Engineer: The target is a bacterial ParE-like toxin domain-containing protein, with this sequence: MKHFTSPEFWKLYRTLPHSVKDLADKNFSLLKNNPRHPSLHMKKAGRYWSVRVGLHYRAVAVEVLSGLLWFWIGSHEDYNKLMG

The starting minibinder is: MEEEELYDAEVYDENGNEVGLVFADEDGVEMHRLGEDGEWEMLKKVEVSSPEERNRVFRRLLKELIARLKKFSNVSYVILTYADGTTRRFEIEQ

Backbone model:
Amino acid sequence: MKHFTSPEFWKLYRTLPHSVKDLADKNFSLLKNNPRHPSLHMKKAGRYWSVRVGLHYRAVAVEVLSGLLWFWIGSHEDYNKLMG
Amino acid sequence: MEEEELYDAEVYDENGNEVGLVFADEDGVEMHRLGEDGEWEMLKKVEVSSPEERNRVFRRLLKELIARLKKFSNVSYVILTYADGTTRRFEIEQ
Repeated sequence: MKHFTSPEFWKLYRTLPHSVKDLADKNFSLLKNNPRHPSLHMKKAGRYWSVRVGLHYRAVAVEVLSGLLWFWIGSHEDYNKLMG
Repeated sequence: MEEEELYDAEVYDENGNEVGLVFADEDGVEMHRLGEDGEWEMLKKVEVSSPEERNRVFRRLLKELIARLKKFSNVSYVILTYADGTTRRFEIEQ
């Protein structure tokens, strides 16, 4: 499984607290090395996937031909608005 | 304030293999073990309504998980990750 990130993902990433950036980096590494690890708390909704980032954040990807394109990261509250 | 919140506890055996996990998110705390087939199995999930309850439940489930794992594995240490991204290692008494 290949993972891609969009420019919009990085724009959102840069707005995060430093501690949340650190947890996002850890989880991206975990996605590459052990994508079934339960701490990712990976969820699917249609063609979208999300993973847990810290206690209060999530990242979202869309399925593409060769893998997952991560295009969004933000607070759990904003995630609920996006997906809800 | 975010330094006190528990995020993950990874339980390792004497060979450095992760065999158990407790993690927290906004809605609750989950306890998992690595099964003999190499797949993770959720053993318990507890919903919580406050940060204090979440930490209390986290510590309770970690203690329970370690006790259960000791029956079948030579568990050796835990890596705790806090919400601020810091980690601490704890040795498990045999």

Analyst: All structures and outcomes here are computed, not measured in experiments.

Engineer: The first design puts glutamine in place of the binder's Glu18, phenylalanine in place of Asp25 and isoleucine in place of Glu26. The originals hydrogen-bond to target His37, His41 and His56, respectively. Tell me what this does to predicted affinity.

Analyst: Lowers it. Gln18 keeps its bond, but Phe25 and Ile26 only rest against target His41 and His76, and binder Asp8 and Thr81 let go of target Lys26. Losing polar contacts probably hurts, though no single mutation can be blamed. The starting design remains the incumbent.

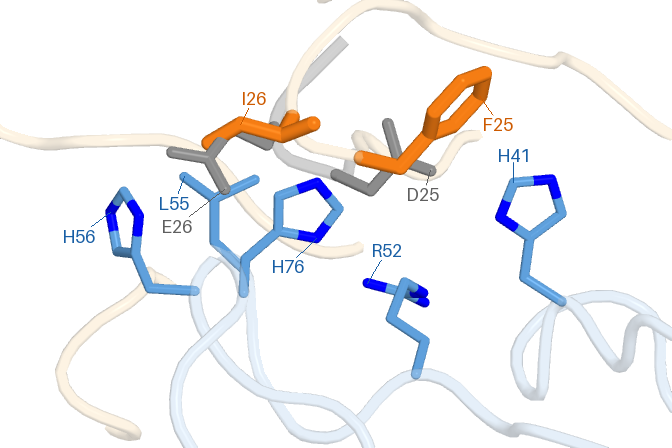
Isoleucine for Glu26 and phenylalanine for Asp25 near target His41, His56 and His76, with old side chains gray, new ones orange and target residues blue. In every panel, a dashed line is a polar contact in that particular model; the text goes by what most predictions agree on, which may be fewer bonds.

Engineer: Take proline in place of Ala24, whose backbone bonds to target Arg52, with phenylalanine in place of Asp25 and aspartate in place of Glu26. Would that be a step backward?

Analyst: Yes, predicted binding worsens. Pro24 keeps the backbone bond, Phe25 lies against target His41, Lys43 and Arg52, and Asp26 pairs with target Arg58. The added contacts don't explain the decline.

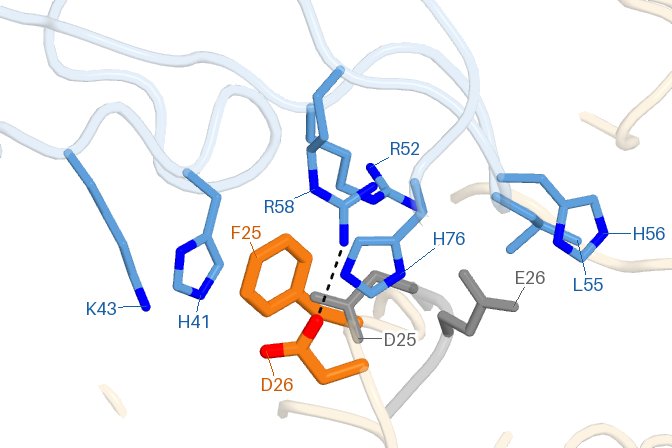
Phenylalanine for Asp25 and aspartate for Glu26, with target His41, Lys43, Arg52 and Arg58.

Engineer: Classify histidine in place of Glu18, the loop residue bonded to target His37: enhancing, neutral or detrimental?

Analyst: Neutral in the prediction, so it isn't kept. His18 touches and hydrogen-bonds to the same histidine, suggesting that the negative charge is dispensable.

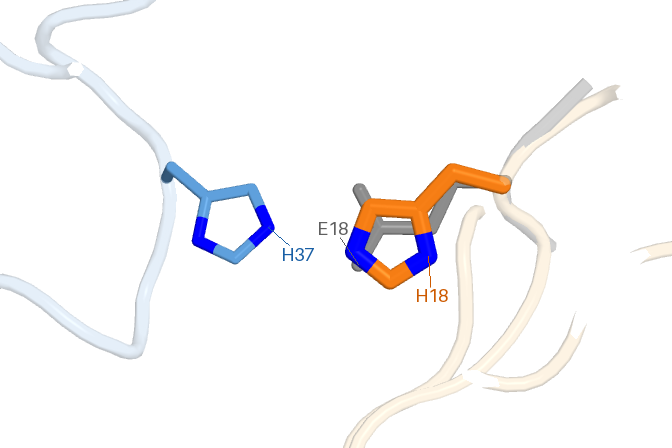
Histidine for Glu18 beside target His37.

Engineer: Next come tryptophan in place of Asp25, tyrosine in place of Glu26 and leucine in place of Gly85. The acids bond to target His41 and His56, while the glycine grazes target Leu23. What happens to affinity?

Analyst: It is predicted to fall. Trp25 spreads from target His41 to His76, Tyr26 also meets His76, and Leu85 reaches target Asp22 and Leu23. But binder Asp8 and Glu10 lose their salt bridges to target Lys26, so the bulk may displace polar contacts elsewhere.

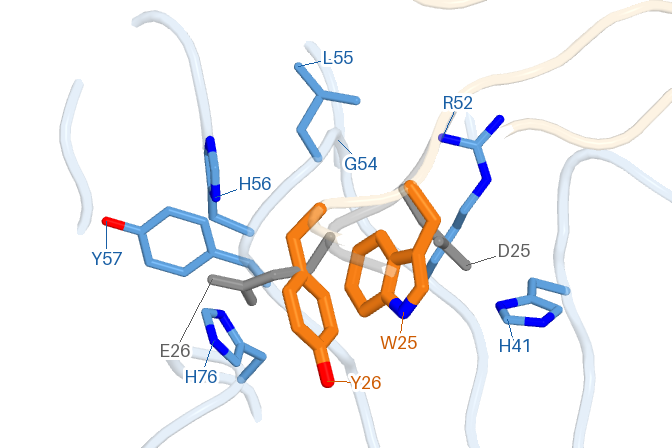
Tryptophan for Asp25 and tyrosine for Glu26, with target His41, Arg52, Leu55 and His76.

Engineer: His32, on the binder's third strand, leans on target Pro38. Would serine in its place be a setback?

Analyst: No, the prediction is more like standing still, and the incumbent stays. Ser32 hardly reaches the proline, so the ring's contact seems to contribute little.

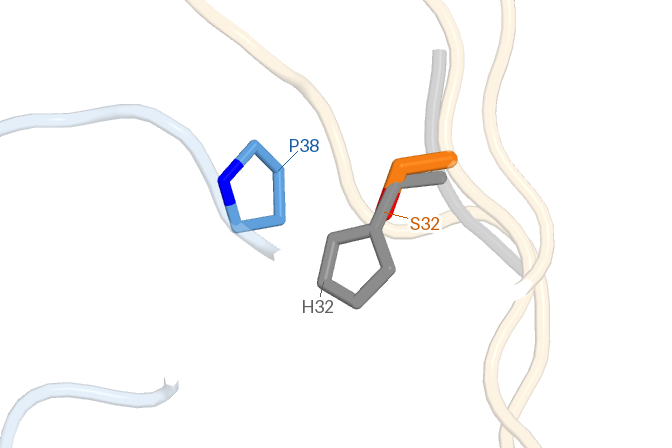
Serine for His32 near target Pro38.

Engineer: Classify glutamine in place of Glu5, arginine in place of Glu18 and valine in place of Glu30. The first touches target Leu55, the second bonds to His37 and the third brushes His41.

Analyst: Strongly detrimental in the prediction. No reliable binding arrangement emerges, so contacts can't explain it. Removing acids and adding arginine might suit this basic target surface poorly, but that is conjecture.

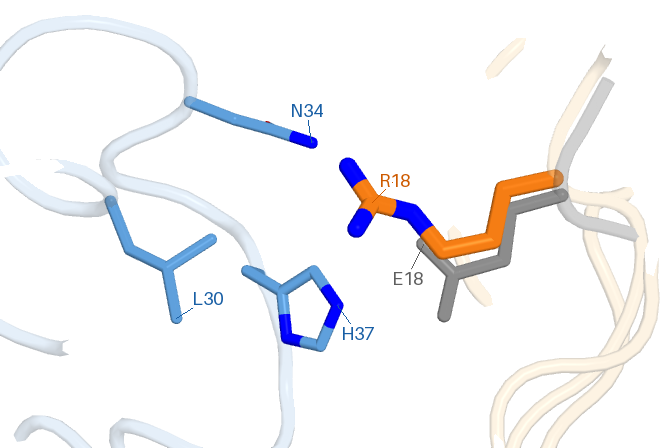
Arginine for Glu18, with target Leu30, Asn34 and His37.

Engineer: Tell me what leucine in place of Ala24 does to predicted affinity. That second-strand alanine bonds to target Arg52 through its backbone.

Analyst: Lowers it. Leu24 reaches target Leu55, but the backbone bond disappears, as do the bonds from binder Tyr7 and Asp8 to Arg52. The larger side chain probably disturbs the fit around that arginine.

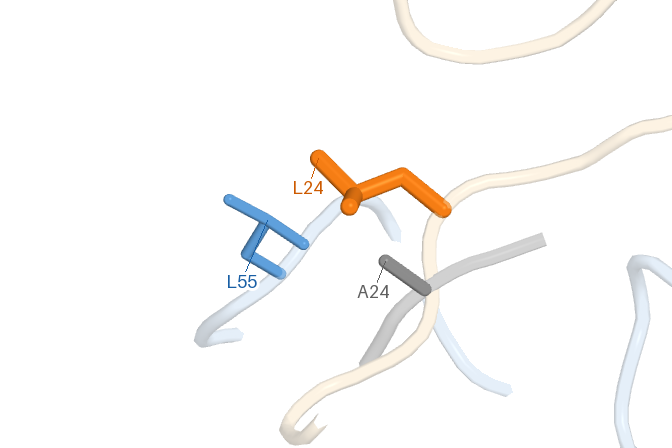
Leucine for Ala24 beside target Leu55.

Engineer: Neighboring Phe23 lies against target Pro38, Ser39, His41 and Arg52. Would threonine in its place be a step backward?

Analyst: No, a predicted step forward, and this becomes the incumbent. Thr23 hydrogen-bonds to target His41 and Arg52, and binder Glu5 gains a bond to target His56. A small hydroxyl-bearing residue likely suits this polar patch because it offers bonds that a phenyl ring cannot.

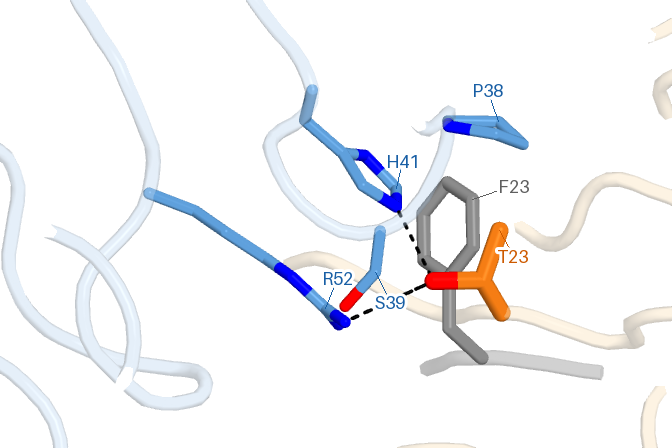
Threonine for Phe23, with target Pro38, Ser39, His41 and Arg52.

Engineer: Now classify isoleucine in place of Tyr7, tyrosine in place of His32 and serine in place of Gly85. Tyr7 bonds to target Arg52 and Gly54 and touches Leu55. His32 meets target Pro38, and Gly85 skims Leu23.

Analyst: Enhancing, by prediction, and all three carry forward. Ile7 nestles against target Leu23 and Leu55 and keeps the backbone bond to Arg52. Tyr32 stays on the proline, while Ser85 touches target Ser19 and Leu23 and bonds to Asp22. Nonpolar packing and the new hydrogen bond may both help, but their shares can't be separated.

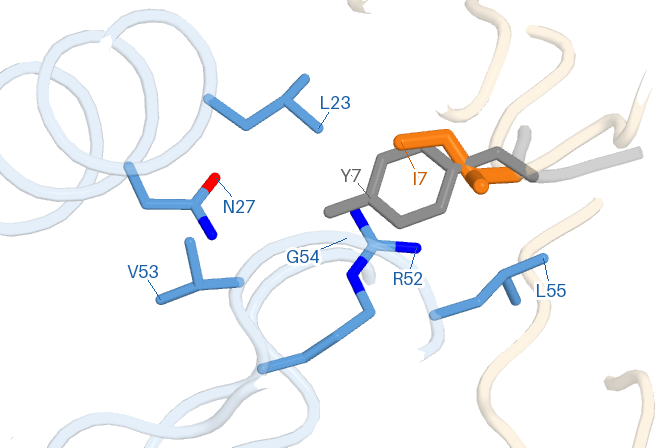
Isoleucine for Tyr7, with target Leu23, Arg52, Gly54 and Leu55.

Engineer: What about tryptophan in place of Tyr32, leucine in place of Ala83 and histidine in place of Ser85? Tyr32 covers target Pro38, Ala83 only skirts Ser19, Leu23 and Leu55, and Ser85 bonds to Asp22.

Analyst: Predicted affinity drops sharply. Trp32 keeps the proline contact and Leu83 meets target Leu55, but His85 touches Asp22 without bonding. Binder Glu5 loses target Leu55 and His56, and Ile7 loses Leu23. The larger residues may crowd out those neighbors.

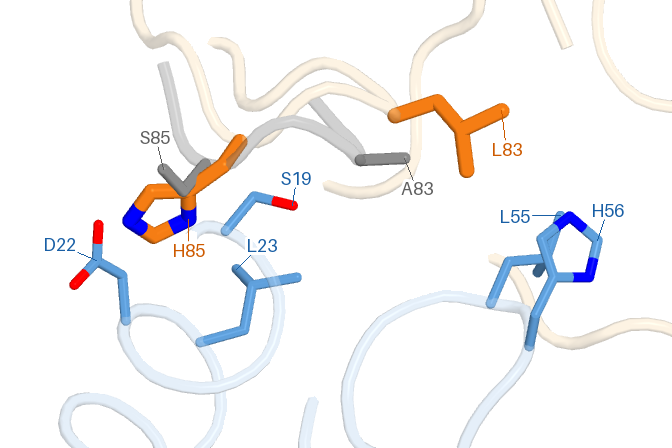
Histidine for Ser85 and leucine for Ala83, with target Ser19, Asp22, Leu23 and Leu55.

Engineer: Consider glycine in place of Glu30, aspartate in place of Glu39 and glutamate in place of Ala83. Glu30 grazes target His41, Glu39 pairs with Arg36, and Ala83 makes only glancing contacts. Is that a step backward?

Analyst: No, predicted binding holds about level, and none is kept. Gly30 leaves the interface, Asp39 preserves the salt bridge, and Glu83 lies along target Gly54 to His56, bonding to the Leu55 backbone. That extra contact brings no evident net benefit.

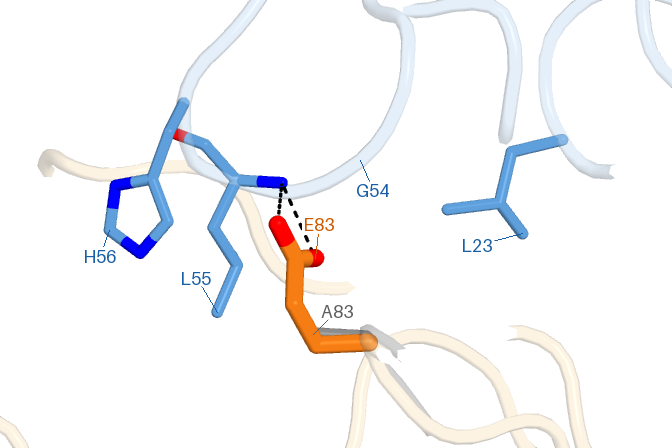
Glutamate for Ala83, with target Gly54, Leu55 and His56.

Engineer: Classify leucine in place of Glu26, alanine in place of Val48 and isoleucine in place of Leu80. Only Glu26 steadily contacts the target, now bonding to His76.

Analyst: Enhancing in the prediction, making this the incumbent. Leu26 packs against target Leu55 and His76, binder Asp25 trades its bond to target His41 for a salt bridge with Arg58, and Ala24 gains a backbone bond to His41. Leucine's fit is a plausible cause, though Ala48 and Ile80, still off the interface, could act through the fold.

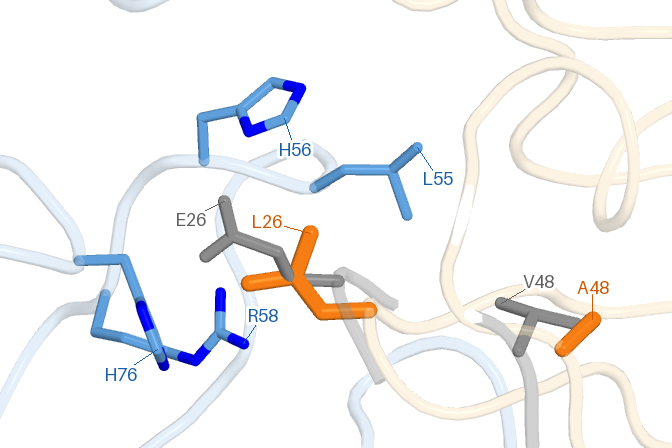
Leucine for Glu26 and alanine for Val48, with target Leu55, Arg58 and His76.

Engineer: Tell me the effect of aspartate in place of Leu21, tyrosine in place of Leu26 and isoleucine in place of Thr81. Leu21 covers target His37, Pro38 and Ser39, Leu26 touches Leu55 and His76, and Thr81 bonds to Lys26.

Analyst: A large predicted loss. Asp21 loses target Ser39, Tyr26 bonds to His76 but leaves Leu55, and Ile81 cannot bond to the lysine. Binder Ile7 and Asp8 also lose their bonds to target Arg52. Each mutation changes its position's chemistry, so any could contribute.

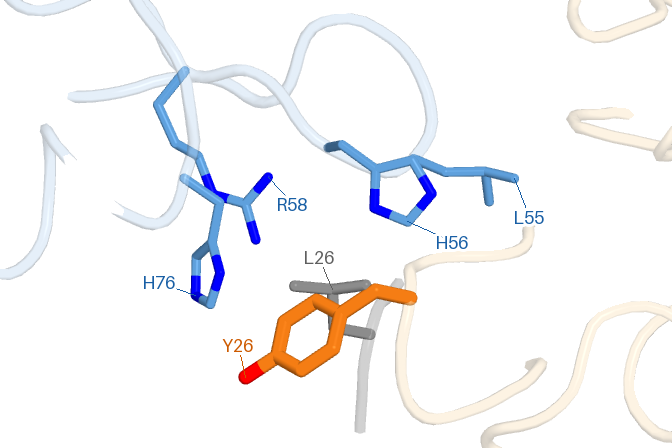
Tyrosine for Leu26, with target Leu55 and His76.

Engineer: Would glutamine in place of Glu5, proline in place of Asp25 and tryptophan in place of Tyr32 set us back? Glu5 bonds to target His56, Asp25 pairs with Lys43 and Arg58, and Tyr32 touches Pro38.

Analyst: Yes, predicted binding worsens greatly. Gln5 loses its bond and Pro25 has no charge for salt bridges, while Trp32 stays on target Pro38. Backbone bonds from binder Ile7 to target Arg52 and from Ala24 to His41 vanish too, perhaps because proline distorts the strand.

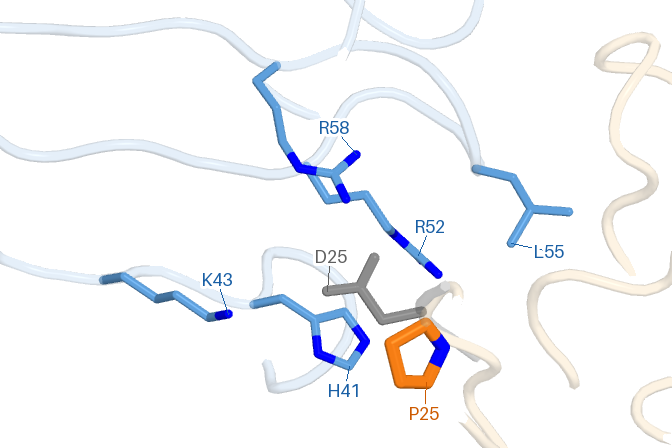
Proline for Asp25, with target His41, Lys43 and Arg58.

Engineer: How would you classify aspartate in place of Glu30, which only brushes target His41?

Analyst: Neutral, as modelled, and not kept. Asp30 is just as marginal and carries the same charge, which probably explains it.

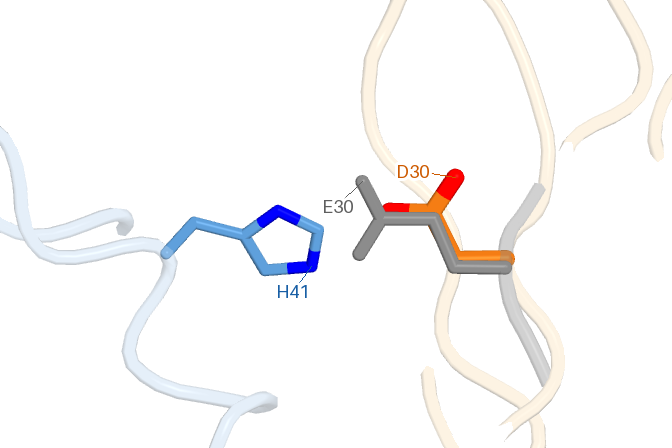
Aspartate for Glu30 near target His41.

Engineer: Take leucine in place of Ala24, glutamine in place of Leu26 and arginine in place of Lys45. Ala24's backbone bonds to target His41 and Arg52, Leu26 meets Leu55 and His76, and Lys45 has no steady partner. What does predicted affinity do?

Analyst: Falls steeply. Leu24 again loses the bond to target Arg52, Gln26 bonds to His76 but abandons Leu55, and Arg45 stays clear. Binder Asp25 also loses target Arg58. Leu24 was unfavorable alone, so it likely shares the blame.

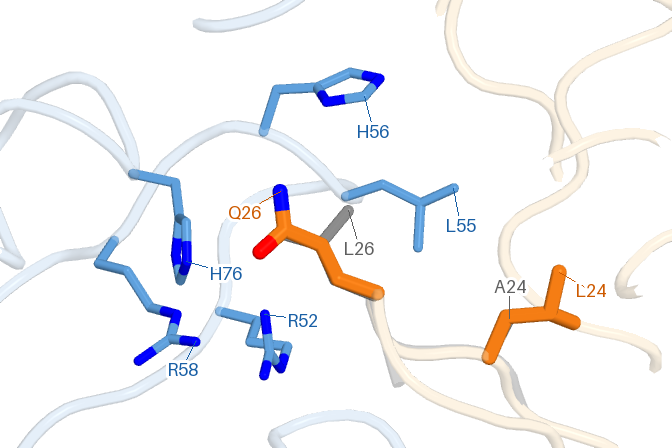
Glutamine for Leu26 and leucine for Ala24, with target Arg52, Leu55, Arg58 and His76.

Engineer: Would aspartate in place of Glu10, asparagine in place of Tyr32 and aspartate in place of Glu39 be a step backward? The glutamates pair with target Lys26 and Arg36, respectively, and the tyrosine touches Pro38.

Analyst: No, predicted binding barely moves, and the incumbent stays. The shorter Asp10 loses its salt bridge, while Asn32 and Asp39 keep their partners. The bridge to target Lys26 may therefore be expendable.

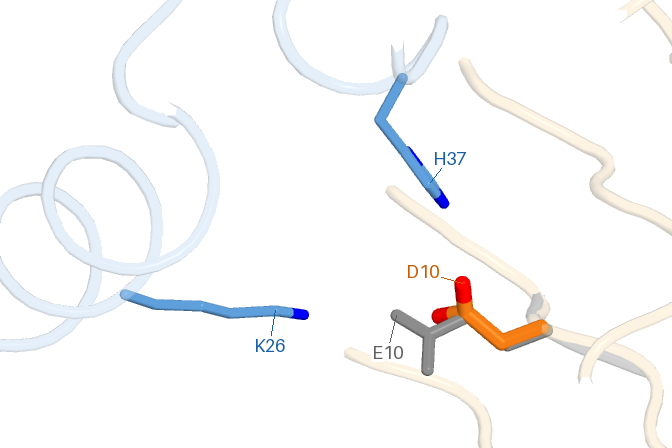
Aspartate for Glu10, with target Lys26 and His37.

Engineer: Which design is best overall?

Analyst: The one carrying Ile7, Thr23, Leu26, Tyr32, Ala48, Ile80 and Ser85. It is predicted to bind far better than the start, with a confidently modelled interface. Its sequence is: MEEEELIDAEVYDENGNEVGLVTADLDGVEMYRLGEDGEWEMLKKVEASSPEERNRVFRRLLKELIARLKKFSNVSYVIITYADSTTRRFEIEQ

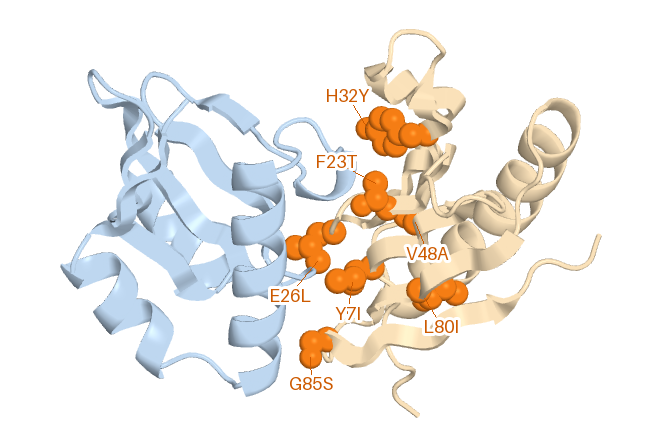
The final complex, with the target pale blue, the binder pale orange and side chains that differ from the start as orange spheres.

Engineer: What does this target want from a binder?

Analyst: The predictions favor a polar center on the binder's second strand: threonine at 23 and a small alanine at 24 bonding to target His41 and Arg52, with aspartate at 25 facing Lys43 and Arg58. Binder Asp8 adds a salt bridge to target Arg52. Around that, they favor aliphatic side chains, with Ile7 and Leu26 on target Leu55 and Leu21 on Pro38. Binder Glu5 bonds to target His56, and a small polar Ser85 to Asp22. Of the gains, only Thr23 is shown in isolation.

Binder position 18 tolerates histidine, 32 smaller polar residues, and 30 and 39 a shorter acid. The predictions argue against leucine at 24 and, from combined mutations only, against aromatics or proline at 25, bulk at 85 and stripping away several acids. Extra contact is a poor trade when it costs the bonds around target Arg52.